# Residue Edits at a Nanobody Interface: A Case Study on a SnoaL-like Domain

The target is a SnoaL-like domain-containing protein from Streptosporangiales.

Target sequence: MKEHMMSREVAKEPRDLSRLFFERVNAGDVGGVVELFEPDAVSRFPDGTLAVGHDQLRAAFEELVASGVEFSAVDDRPSLVNGDLAMTSRHLPIGDVPVEVARRQADGSWRWVLDWANVLTS

Starting nanobody, numbered sequentially along the chain: QVQLQESGGGLVMTGGSLRLSCAVSGRIPDTVIMAWFRQAPGKEREFVSGMKWGSDPTYSADSVKDRFTISRDKTKNTVYLQMNSLKPEDTAVYYCAALTGKFYEFFGSPKAYDYWGQGTQVTVSS

Here is the predicted structure of the unmutated complex.
């Protein structure tokens, strides 16, 4: 069932993206998680594999949500913003540093376009 | 495939120490998270401590972070949990687990882990 009939908060600022991601995963809202990404976004996972575009991202997030994981709040770093582009990041307690690029949409909201799960490894 | 077997559990007095071992059979890529979980009677399985196989940073749950230390020995293909200053509240079955998936933000959730050992009982008496 598509989630577009539900009222969803949009990411009004780049820093909203991380919060919404974890909230929507915790709620089992795969459609809402996928909406945080542009249709052609590319994610690189910790094992070096890629998800290109919404179909592949949706498949990965369906597996994640189906596992029933829940996430506690994390220490997000401040976003770095220039015009319609932003970088978002966080430190994971195990040492990984995910970094993302976000872009401002026509309606003023933000979506991720690139996602590198850990910039500290090749 | 990864196979995990814990050992080193037993009965110990409050304030005592114990070292758990987790023998890993099979190859472990450096990106894999190894972790210890525990489950007390009537409670859900909870995260204790974790680290990536290929790096030194570790993370432990607040309730144990000053007392428990995870480590690994790549030569012996083994993960350890050093447990000091043990309390009756630490009584539980302790499990070794491995996370090989894609979403390391969820490393504290037992549901994120792909491989599990059979568990080893730790009992802390007063």
């Amino acid at each position: 069932m598509k989630e577009h009939m539900m009222s969803r908060e949009v990411a009004k600022e780049p820093r909203d993206l991380s919060r919404l991601f974890f909230e929507r995963v915790n709620a089992g809202d795969v459609g809402g998680v996928v909406e945080l990404f542009e249709p052609d976004a590319v994610s690189r996972f910790p094992d070096g594999t890629l998800a290109v575009g919404h179909d592949q991202l949706r498949a990965a997030f369906e597996e994640l949500v189906a596992s029933g994981v829940e996430f506690s709040a994390v220490d997000d770093r401040p976003s770095l913003v220039n015009g319609d582009l932003a970088m978002t990041s966080r430190h994971l307690p195990i040492g990984d540093v995910p970094v993302e690029v976000a872009r401002r949409q026509a309606d003023g909201s933000w979506r991720w376009v690139l996602d590198w799960a850990n910039v500290l490894t090749s | 495939q990864v196979q995990l077997q814990e050992s080193g559990g037993g009965l110990v007095m409050t304030g005592g120490s114990l070292r758990l071992s987790c023998a890993v059979s099979g190859r472990i890529p450096d990106t894999v998270i190894m972790a210890w979980f525990r489950q007390a009677p009537g409670k859900e399985r909870e995260f204790v401590s974790g680290m990536k196989w290929g790096s030194d940073p570790t993370y432990s749950a607040d309730s144990v972070k000053d007392r428990f230390t995870i480590s690994r020995d790549k030569t012996k293909n083994t993960v350890y949990l050093q447990m000091n200053s043990l309390k009756p509240e630490d009584t539980a079955v302790y499990y070794c687990a491995a996370l090989t998936g894609k979403f390391y933000e969820f490393f504290g959730s037992p549901k994120a882990y792909d491989y599990w050992g059979q568990g080893t009982q730790v009992t802390v008496s007063s």

The structures described here were computed, and each change in binding was likewise predicted, not measured.

## Lys102→Ile

On the matter of Lys102→Ile, in CDR3, binding was predicted to suffer. In the starting design, the first baseline, Lys102 lay against the target's Phe45. Ile102 kept that contact and added one with the target's Pro46, so greasy contact was not what went missing. The binder's Phe103, however, lost its own contact with Phe45, and the binder's Glu105 came near the target's Glu100, a residue of like charge. The edit also removed a positive charge close to the target's Asp47, which may be part of the reason. The baseline kept Lys102.

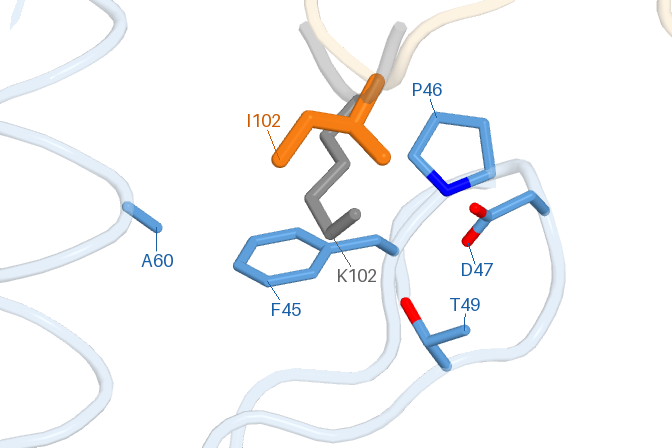
Lys102→Ile in the binder, with the old side chain in gray, the new one in orange and the target's residues, including Phe45, Pro46 and Asp47, in blue. Only one of the repeated predictions is pictured each time, with dashes for its possible hydrogen bonds; some don't hold up in repeat predictions, and the text doesn't count them.

## Pro57→Val

The outcome of Pro57→Val, in CDR2, was a predicted gain in binding to the target. Pro57 had rested on the target's Gly95, which offers no side chain to pack against. Val57 shifted to the neighboring Ile94, and the binder's Thr31 picked up a contact with the target's Pro46. A likely reason is that one branched, greasy side chain suits another. Val57 was carried forward in the new baseline.

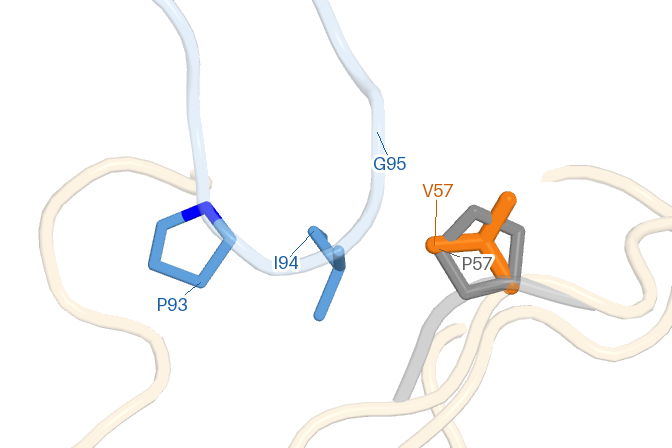
Pro57→Val in the binder, beside the target's Pro93, Ile94 and Gly95.

## Thr31→Ser, Tyr59→Gln and Phe103→Tyr

One edit in each CDR: Thr31→Ser, Tyr59→Gln and Phe103→Tyr in the binder together were predicted to weaken binding to the target, and by a wide margin. In the baseline, Thr31 touched the target's Pro46 and Asp47, Tyr59 covered Pro93, and Phe103 sat among Phe45, Ala60, Phe61 and Leu64. The model could not place the edited design reliably, so its new contacts are unknown. Two of the edits put more polar groups where the target is largely greasy, which may have hurt, but the three were never separated. The baseline stood.

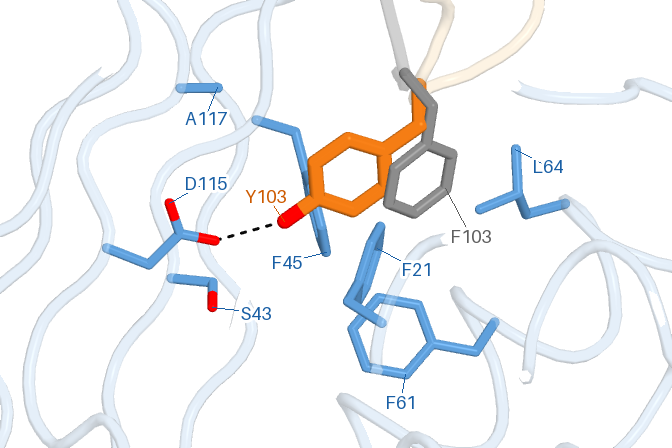
Phe103→Tyr in the binder, near the target's Phe45, Phe61 and Leu64.

## Phe103→Ser and Glu105→Gly

The interface with the target after Phe103→Ser and Glu105→Gly, both in CDR3, was predicted to be far less stable. Phe103 had filled a greasy area formed by the target's Phe45, Ala60, Phe61 and Leu64, while Glu105 had paired its negative charge with the target's Arg90 and lain against Phe22. Serine is small and polar, and glycine has no side chain at all, so both roles were probably given up together. No trustworthy placement emerged for the edited design, and the share of each edit remains open. The baseline was retained.

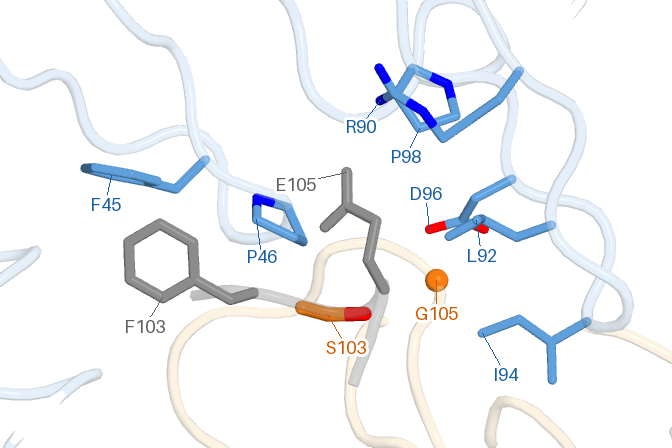
Phe103→Ser and Glu105→Gly, laid onto the earlier design's pose, near the target's Phe45, Pro46 and Arg90.

## Tyr59→Val, Phe103→Leu and Tyr104→Phe

On the matter of Tyr59→Val, Phe103→Leu and Tyr104→Phe, binding was predicted to suffer badly. Tyr59, in CDR2, had covered the target's Pro93. In CDR3, Phe103 had packed among Phe45, Ala60, Phe61 and Leu64, and Tyr104 had met Pro46 and Ile94. All three replacements are greasy, so greasiness alone evidently did not suffice. Two of them gave up an aromatic ring, a plausible cost, though the edits came as a group and the resulting pose was too uncertain to read. The design did not replace the baseline.

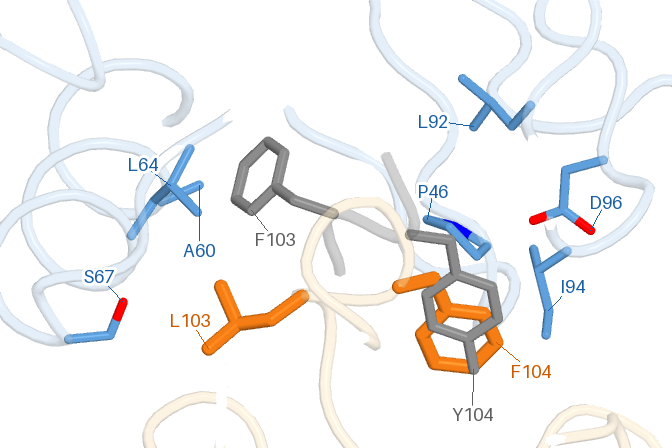
Phe103→Leu and Tyr104→Phe in the binder, near the target's Pro46, Ala60, Leu64 and Ile94.

## Tyr104→Thr

The outcome of Tyr104→Thr, in CDR3, was a predicted loss of binding to the target. Tyr104 had packed on the target's Pro46 and Ile94. Thr104 kept Pro46 and formed a hydrogen bond with Asp96, but its contact with Ile94 was gone. Elsewhere, the binder's Thr31 let go of Pro46 and its Lys52 no longer packed on Ile94. The smaller side chain probably covered too little greasy surface for one hydrogen bond to make up the difference. Tyr104 stayed in the baseline.

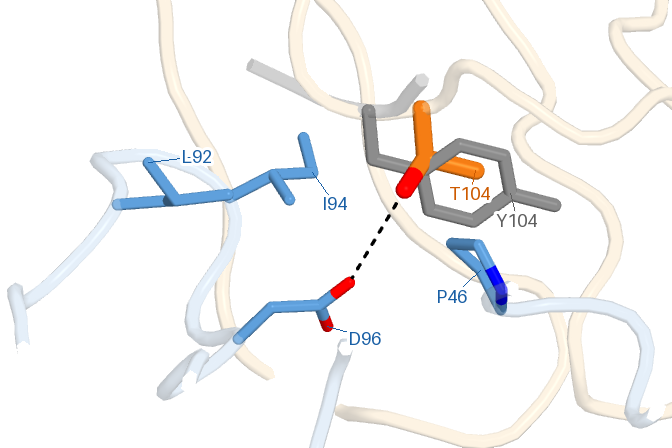
Tyr104→Thr in the binder, near the target's Pro46, Ile94 and Asp96.

## Ile33→Val, Val57→Pro and Tyr104→Arg

One edit in each CDR again: Ile33→Val, Val57→Pro and Tyr104→Arg in the binder were together predicted to weaken binding to the target. Arg104 held on to Pro46 and Ile94 and reached the target's Asp96 as well. Val33 and Pro57, by contrast, kept only faint contact with Ile94, where both earlier residues had packed. The binder's Lys52 also lost Ile94, and its Phe106 lost Phe21. Val57→Pro simply undid an edit that had been favorable by itself, so it probably contributed. The other two cannot be judged separately here. The baseline was unchanged.

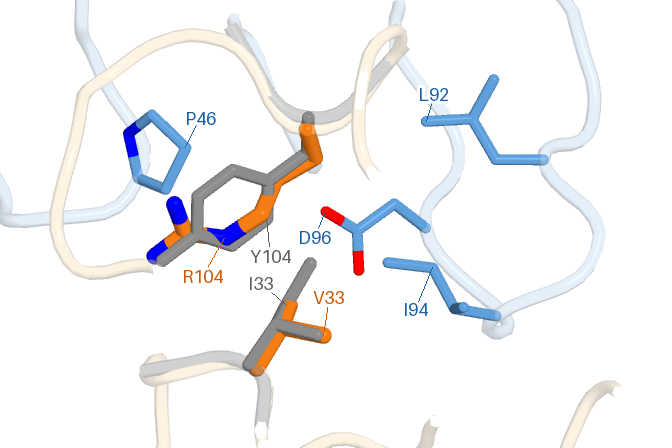
Tyr104→Arg and Ile33→Val in the binder, near the target's Pro46, Ile94 and Asp96.

## Lys52→Ala, Phe103→Met and Lys111→Leu

The interface with the target after Lys52→Ala, Phe103→Met and Lys111→Leu was predicted to be much less stable. Lys52, in CDR2, had formed a salt bridge with the target's Asp96 and packed on Ile94. In CDR3, Phe103 had met Phe45, Ala60, Phe61 and Leu64, and Lys111 had lain along Gly68 and Val69. The new contacts could not be resolved with any confidence. Alanine cannot supply the charge that Asp96 had been paired with, which is a plausible cause, but this design does not isolate it. All three original residues stayed.

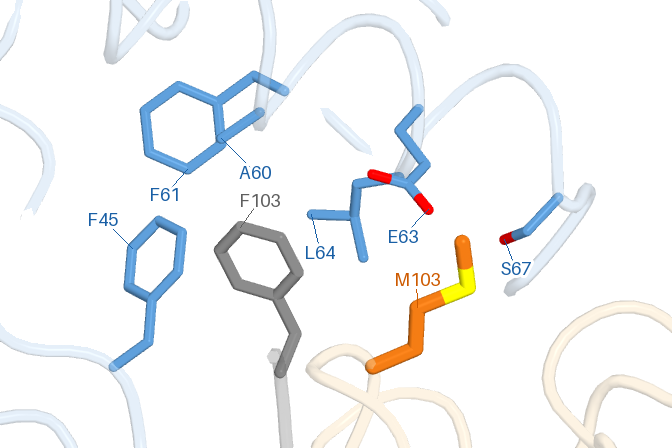
Phe103→Met in the binder, near the target's Phe45, Phe61, Glu63 and Leu64.

## Tyr59→Arg and Glu105→Trp

On the matter of Tyr59→Arg and Glu105→Trp, binding was predicted to suffer heavily. Tyr59, in CDR2, had packed on the target's Pro93, and Glu105, in CDR3, had joined a salt bridge with Arg90 while touching Phe22. Tryptophan is large and greasy but carries no negative charge to offer Arg90, and that probably mattered. Whether the arginine at position 59 did harm too is unknown, since the edits were made together and the design had no dependable pose. The baseline held.

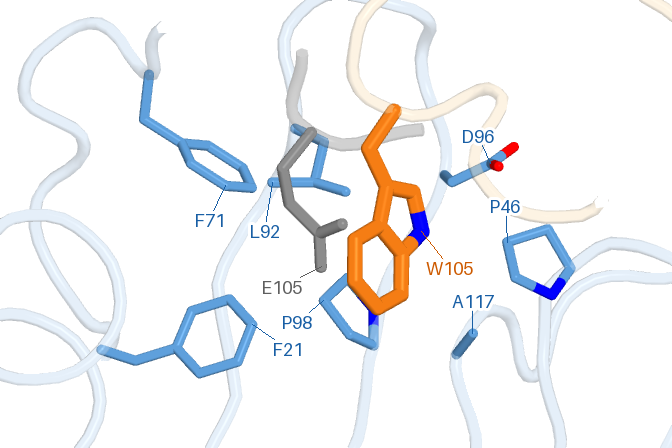
Glu105→Trp in the binder, near the target's Phe21, Pro46, Phe71 and Leu92.

## Lys52→Ile

The outcome of Lys52→Ile, in CDR2, was a large predicted loss of binding to the target. Here the edit stood alone. Lys52 had done two jobs in the baseline, packing on the target's Ile94 and pairing its charge with Asp96. Isoleucine could in principle serve the first but not the second, so the lost salt bridge is the likeliest explanation. The model gave no firm placement for Ile52, which means its actual contacts cannot be described. Lys52 remained.

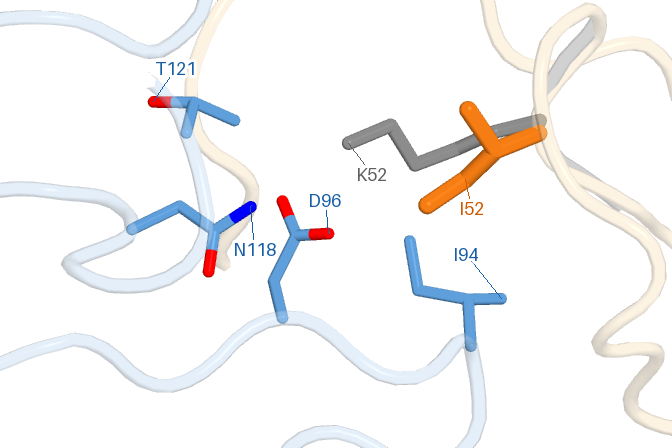
Lys52→Ile, laid onto the earlier design's pose, near the target's Ile94 and Asp96.

## Phe107→His, Ser109→Asp and Ala112→Asn

Three edits along CDR3: Phe107→His, Ser109→Asp and Ala112→Asn in the binder were jointly predicted to weaken binding to the target severely. Phe107 had packed on the target's Pro93 and Ile94, Ser109 on Val69, and Ala112 had made only glancing contact with Val69. Each replacement was more polar or charged than a greasy neighbor would favor, a reasonable but untested explanation. No reliable contacts were available for the new residues, and nothing separates the three effects. The baseline was kept.

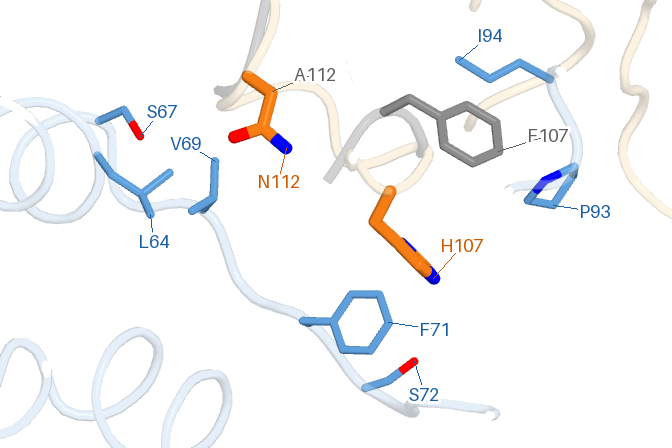
Phe107→His and Ala112→Asn, laid onto the earlier design's pose, near the target's Val69, Pro93 and Ile94.

## Tyr104→Thr, Gly108→Ile and Ser109→Gln

The interface with the target after Tyr104→Thr, Gly108→Ile and Ser109→Gln, all in CDR3, was predicted to be more stable. Thr104 kept Pro46 but lost Ile94. Ile108, like Gly108 before it, had no steady contact with the target. Gln109 stayed on Val69 and its side chain gained a hydrogen bond to the backbone of Glu70. Nearby, the binder's Lys102 formed a salt bridge with the target's Glu63, and Phe103 packed on Glu63 while leaving Ala60. Thr31 lost Pro46, and Lys52 lost Ile94.

Tyr104→Thr had been unfavorable alone, so the gain probably depended on its companions, though which one is unresolved. All three edits joined Val57 in the new baseline.

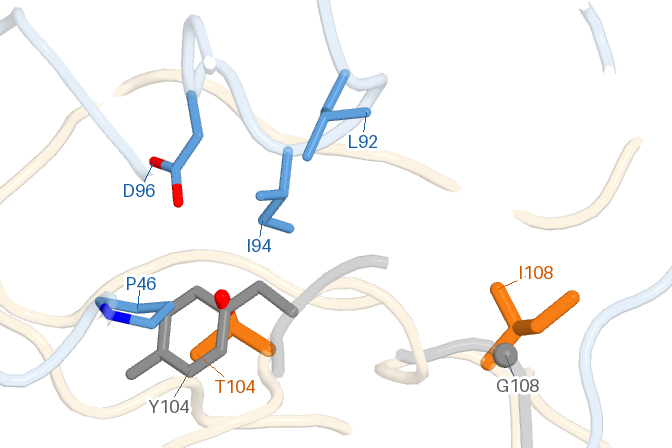
Tyr104→Thr and Gly108→Ile in the binder, near the target's Pro46, Leu92, Ile94 and Asp96.

## Phe106→Gly and Phe107→Tyr

On the matter of Phe106→Gly and Phe107→Tyr, binding was predicted to suffer. Phe106, in CDR3, had packed on the target's Leu64, Val69, Glu70 and Phe71. Gly106 retained only weak contact with Val69 and Phe71. Tyr107 kept Ile94 but lost Pro93. The binder's Phe103 gained Ala60 and Phe61 while losing Glu63, and Gln109 packed on Glu70. These gains evidently did not compensate. Removing the whole Phe106 side chain is the more obvious cost, but the pair was not split. Both phenylalanines stayed.

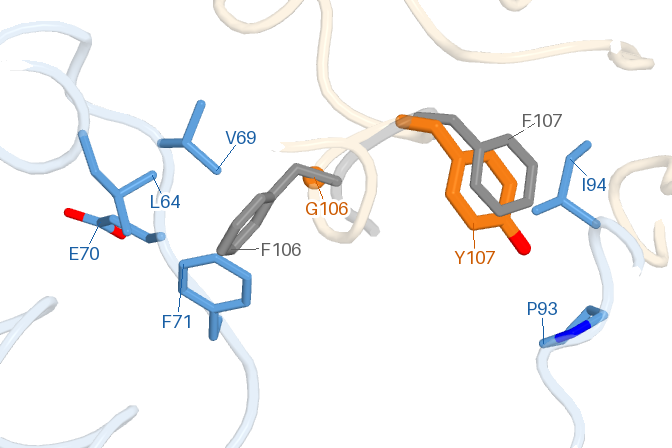
Phe106→Gly and Phe107→Tyr in the binder, near the target's Leu64, Val69, Phe71 and Ile94.

## Gly50→Lys

The outcome of Gly50→Lys, in CDR2, was a large predicted loss of binding to the target. Gly50 had made only slight contact with the target's Ile94, so little direct contact was at stake. The trouble more likely came from what was added: a long, charged side chain beside a greasy residue, where there may have been little room for it. The edited design lacked a dependable pose, so this remains an inference. The baseline kept its glycine.

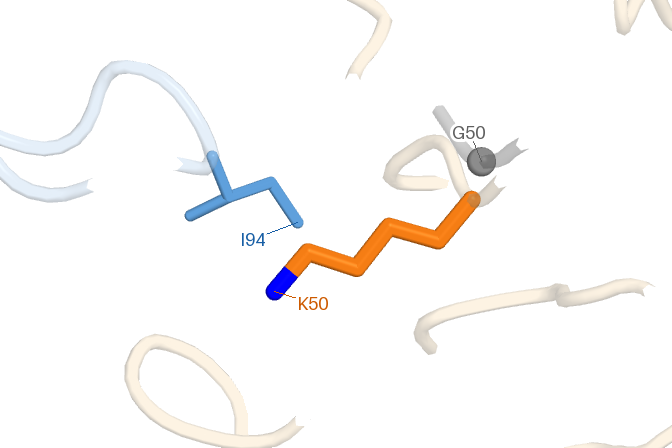
Gly50→Lys in the binder, near the target's Ile94.

## Ile33→Val and Phe103→Met

A pair spanning CDR1 and CDR3: Ile33→Val and Phe103→Met in the binder were predicted to strengthen binding to the target. Val33 packed on the target's Ile94 just as Ile33 had. Met103 kept Glu63 and Leu64 but gave up Phe45, while the binder's Lys52 regained its packing on Ile94. That recovered contact may have helped, but the listed changes are modest and do not fully explain the gain. Nor can it be assigned to one edit. Val33 and Met103 were both carried forward in the new baseline.

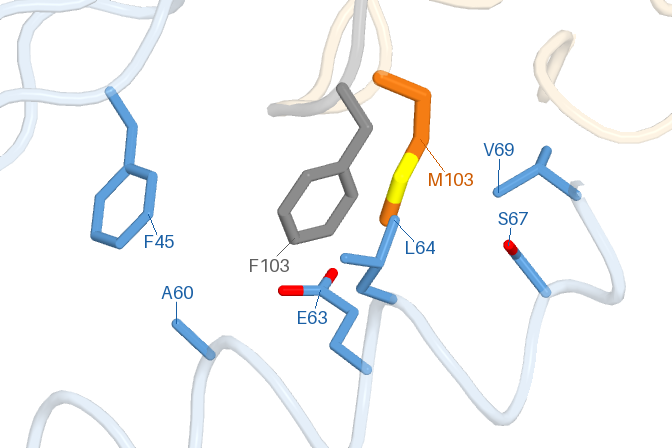
Phe103→Met in the binder, near the target's Phe45, Glu63 and Leu64.

## Thr31→Asp, Val33→Ile and Gly50→Thr

The interface with the target after Thr31→Asp, Val33→Ile and Gly50→Thr was predicted to be far less stable. Thr31, in CDR1, had lightly touched the target's Pro46 and Asp47; Asp31 had only a faint contact with Thr121. Ile33 still packed on Ile94, and Thr50, in CDR2, now packed there too. The binder's Lys102 gained contact with Asp47, but Lys52 no longer packed on Asp96. Placing a negative charge near Asp47 may have been costly, although the edits were not tested apart. The baseline did not change.

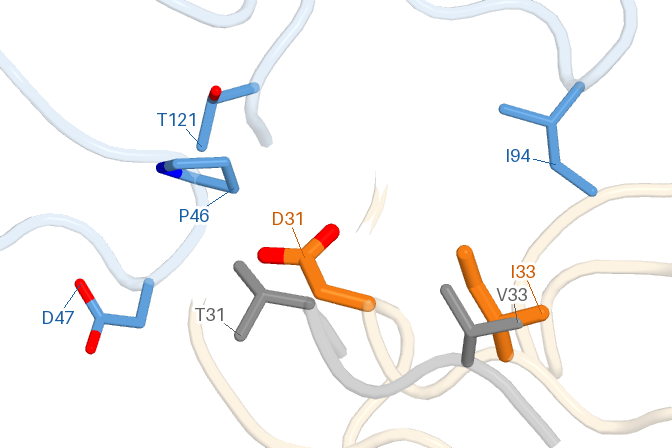
Val33→Ile and Thr31→Asp in the binder, near the target's Pro46, Asp47, Ile94 and Thr121.

## Lys102→His and Phe107→Val

On the matter of Lys102→His and Phe107→Val, both in CDR3, binding was predicted to suffer greatly. Lys102 had packed on the target's Phe45 and formed salt bridges with Asp47 and Glu63. His102 kept only Phe45. Val107 held Ile94 but lost Pro93. The binder's Val57 also lost Ile94, and Met103 lost Glu63, while Thr104 gained a hydrogen bond with Asp96. Losing both salt bridges is a likely part of the cause, with the smaller Val107 a possible second. The baseline remained in place.

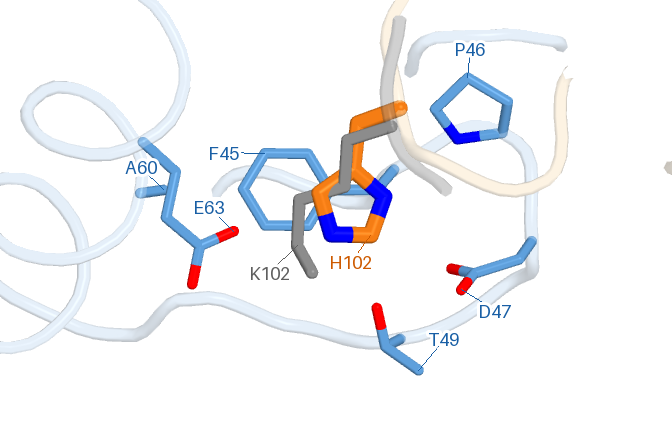
Lys102→His in the binder, near the target's Phe45, Asp47 and Glu63.

## The Final Design

The best design overall was the baseline that combined Ile33→Val, Pro57→Val, Phe103→Met, Tyr104→Thr, Gly108→Ile and Ser109→Gln. It was predicted to bind far better than the starting design.

Final nanobody: QVQLQESGGGLVMTGGSLRLSCAVSGRIPDTVVMAWFRQAPGKEREFVSGMKWGSDVTYSADSVKDRFTISRDKTKNTVYLQMNSLKPEDTAVYYCAALTGKMTEFFIQPKAYDYWGQGTQVTVSS

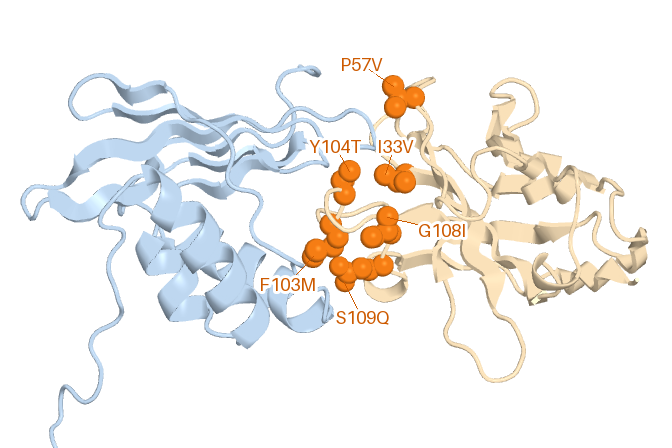
The whole final complex, with the target in pale blue, the binder in pale orange and the side chains that differ from the start as orange spheres.

## What This Target Wants from a Binder

The predictions favor a greasy center framed by charge pairs. At the target's Ile94, compact greasy residues at binder positions 33 and 57 served well, and valine at 57 was favored over proline when tested alone. Position 50 is best left as glycine: lysine was strongly unfavorable alone, and threonine appeared only in an unfavorable group.

Lysine at position 52 has the clearest case, packing on Ile94 while pairing with Asp96. Lysine at 102 is also favored, near Asp47 and Glu63. Glutamate at 105 probably matters for Arg90, though it was only ever replaced alongside other residues.

Aromatic residues appear to suit positions 59, 106 and 107, which cover Pro93, the Leu64 to Phe71 region, and Pro93 with Ile94. Every replacement there came in an unfavorable group, so the evidence is suggestive only. Position 103 accepted methionine in one favorable combination but not in another. Threonine at 104 was favorable only alongside edits at 108 and 109, where glutamine at 109 could reach the backbone of Glu70.

The predictions advise against removing positive charge at 52 or 102, and they give reason for caution about adding negative charge near Asp47 or trimming the aromatic residues of CDR3.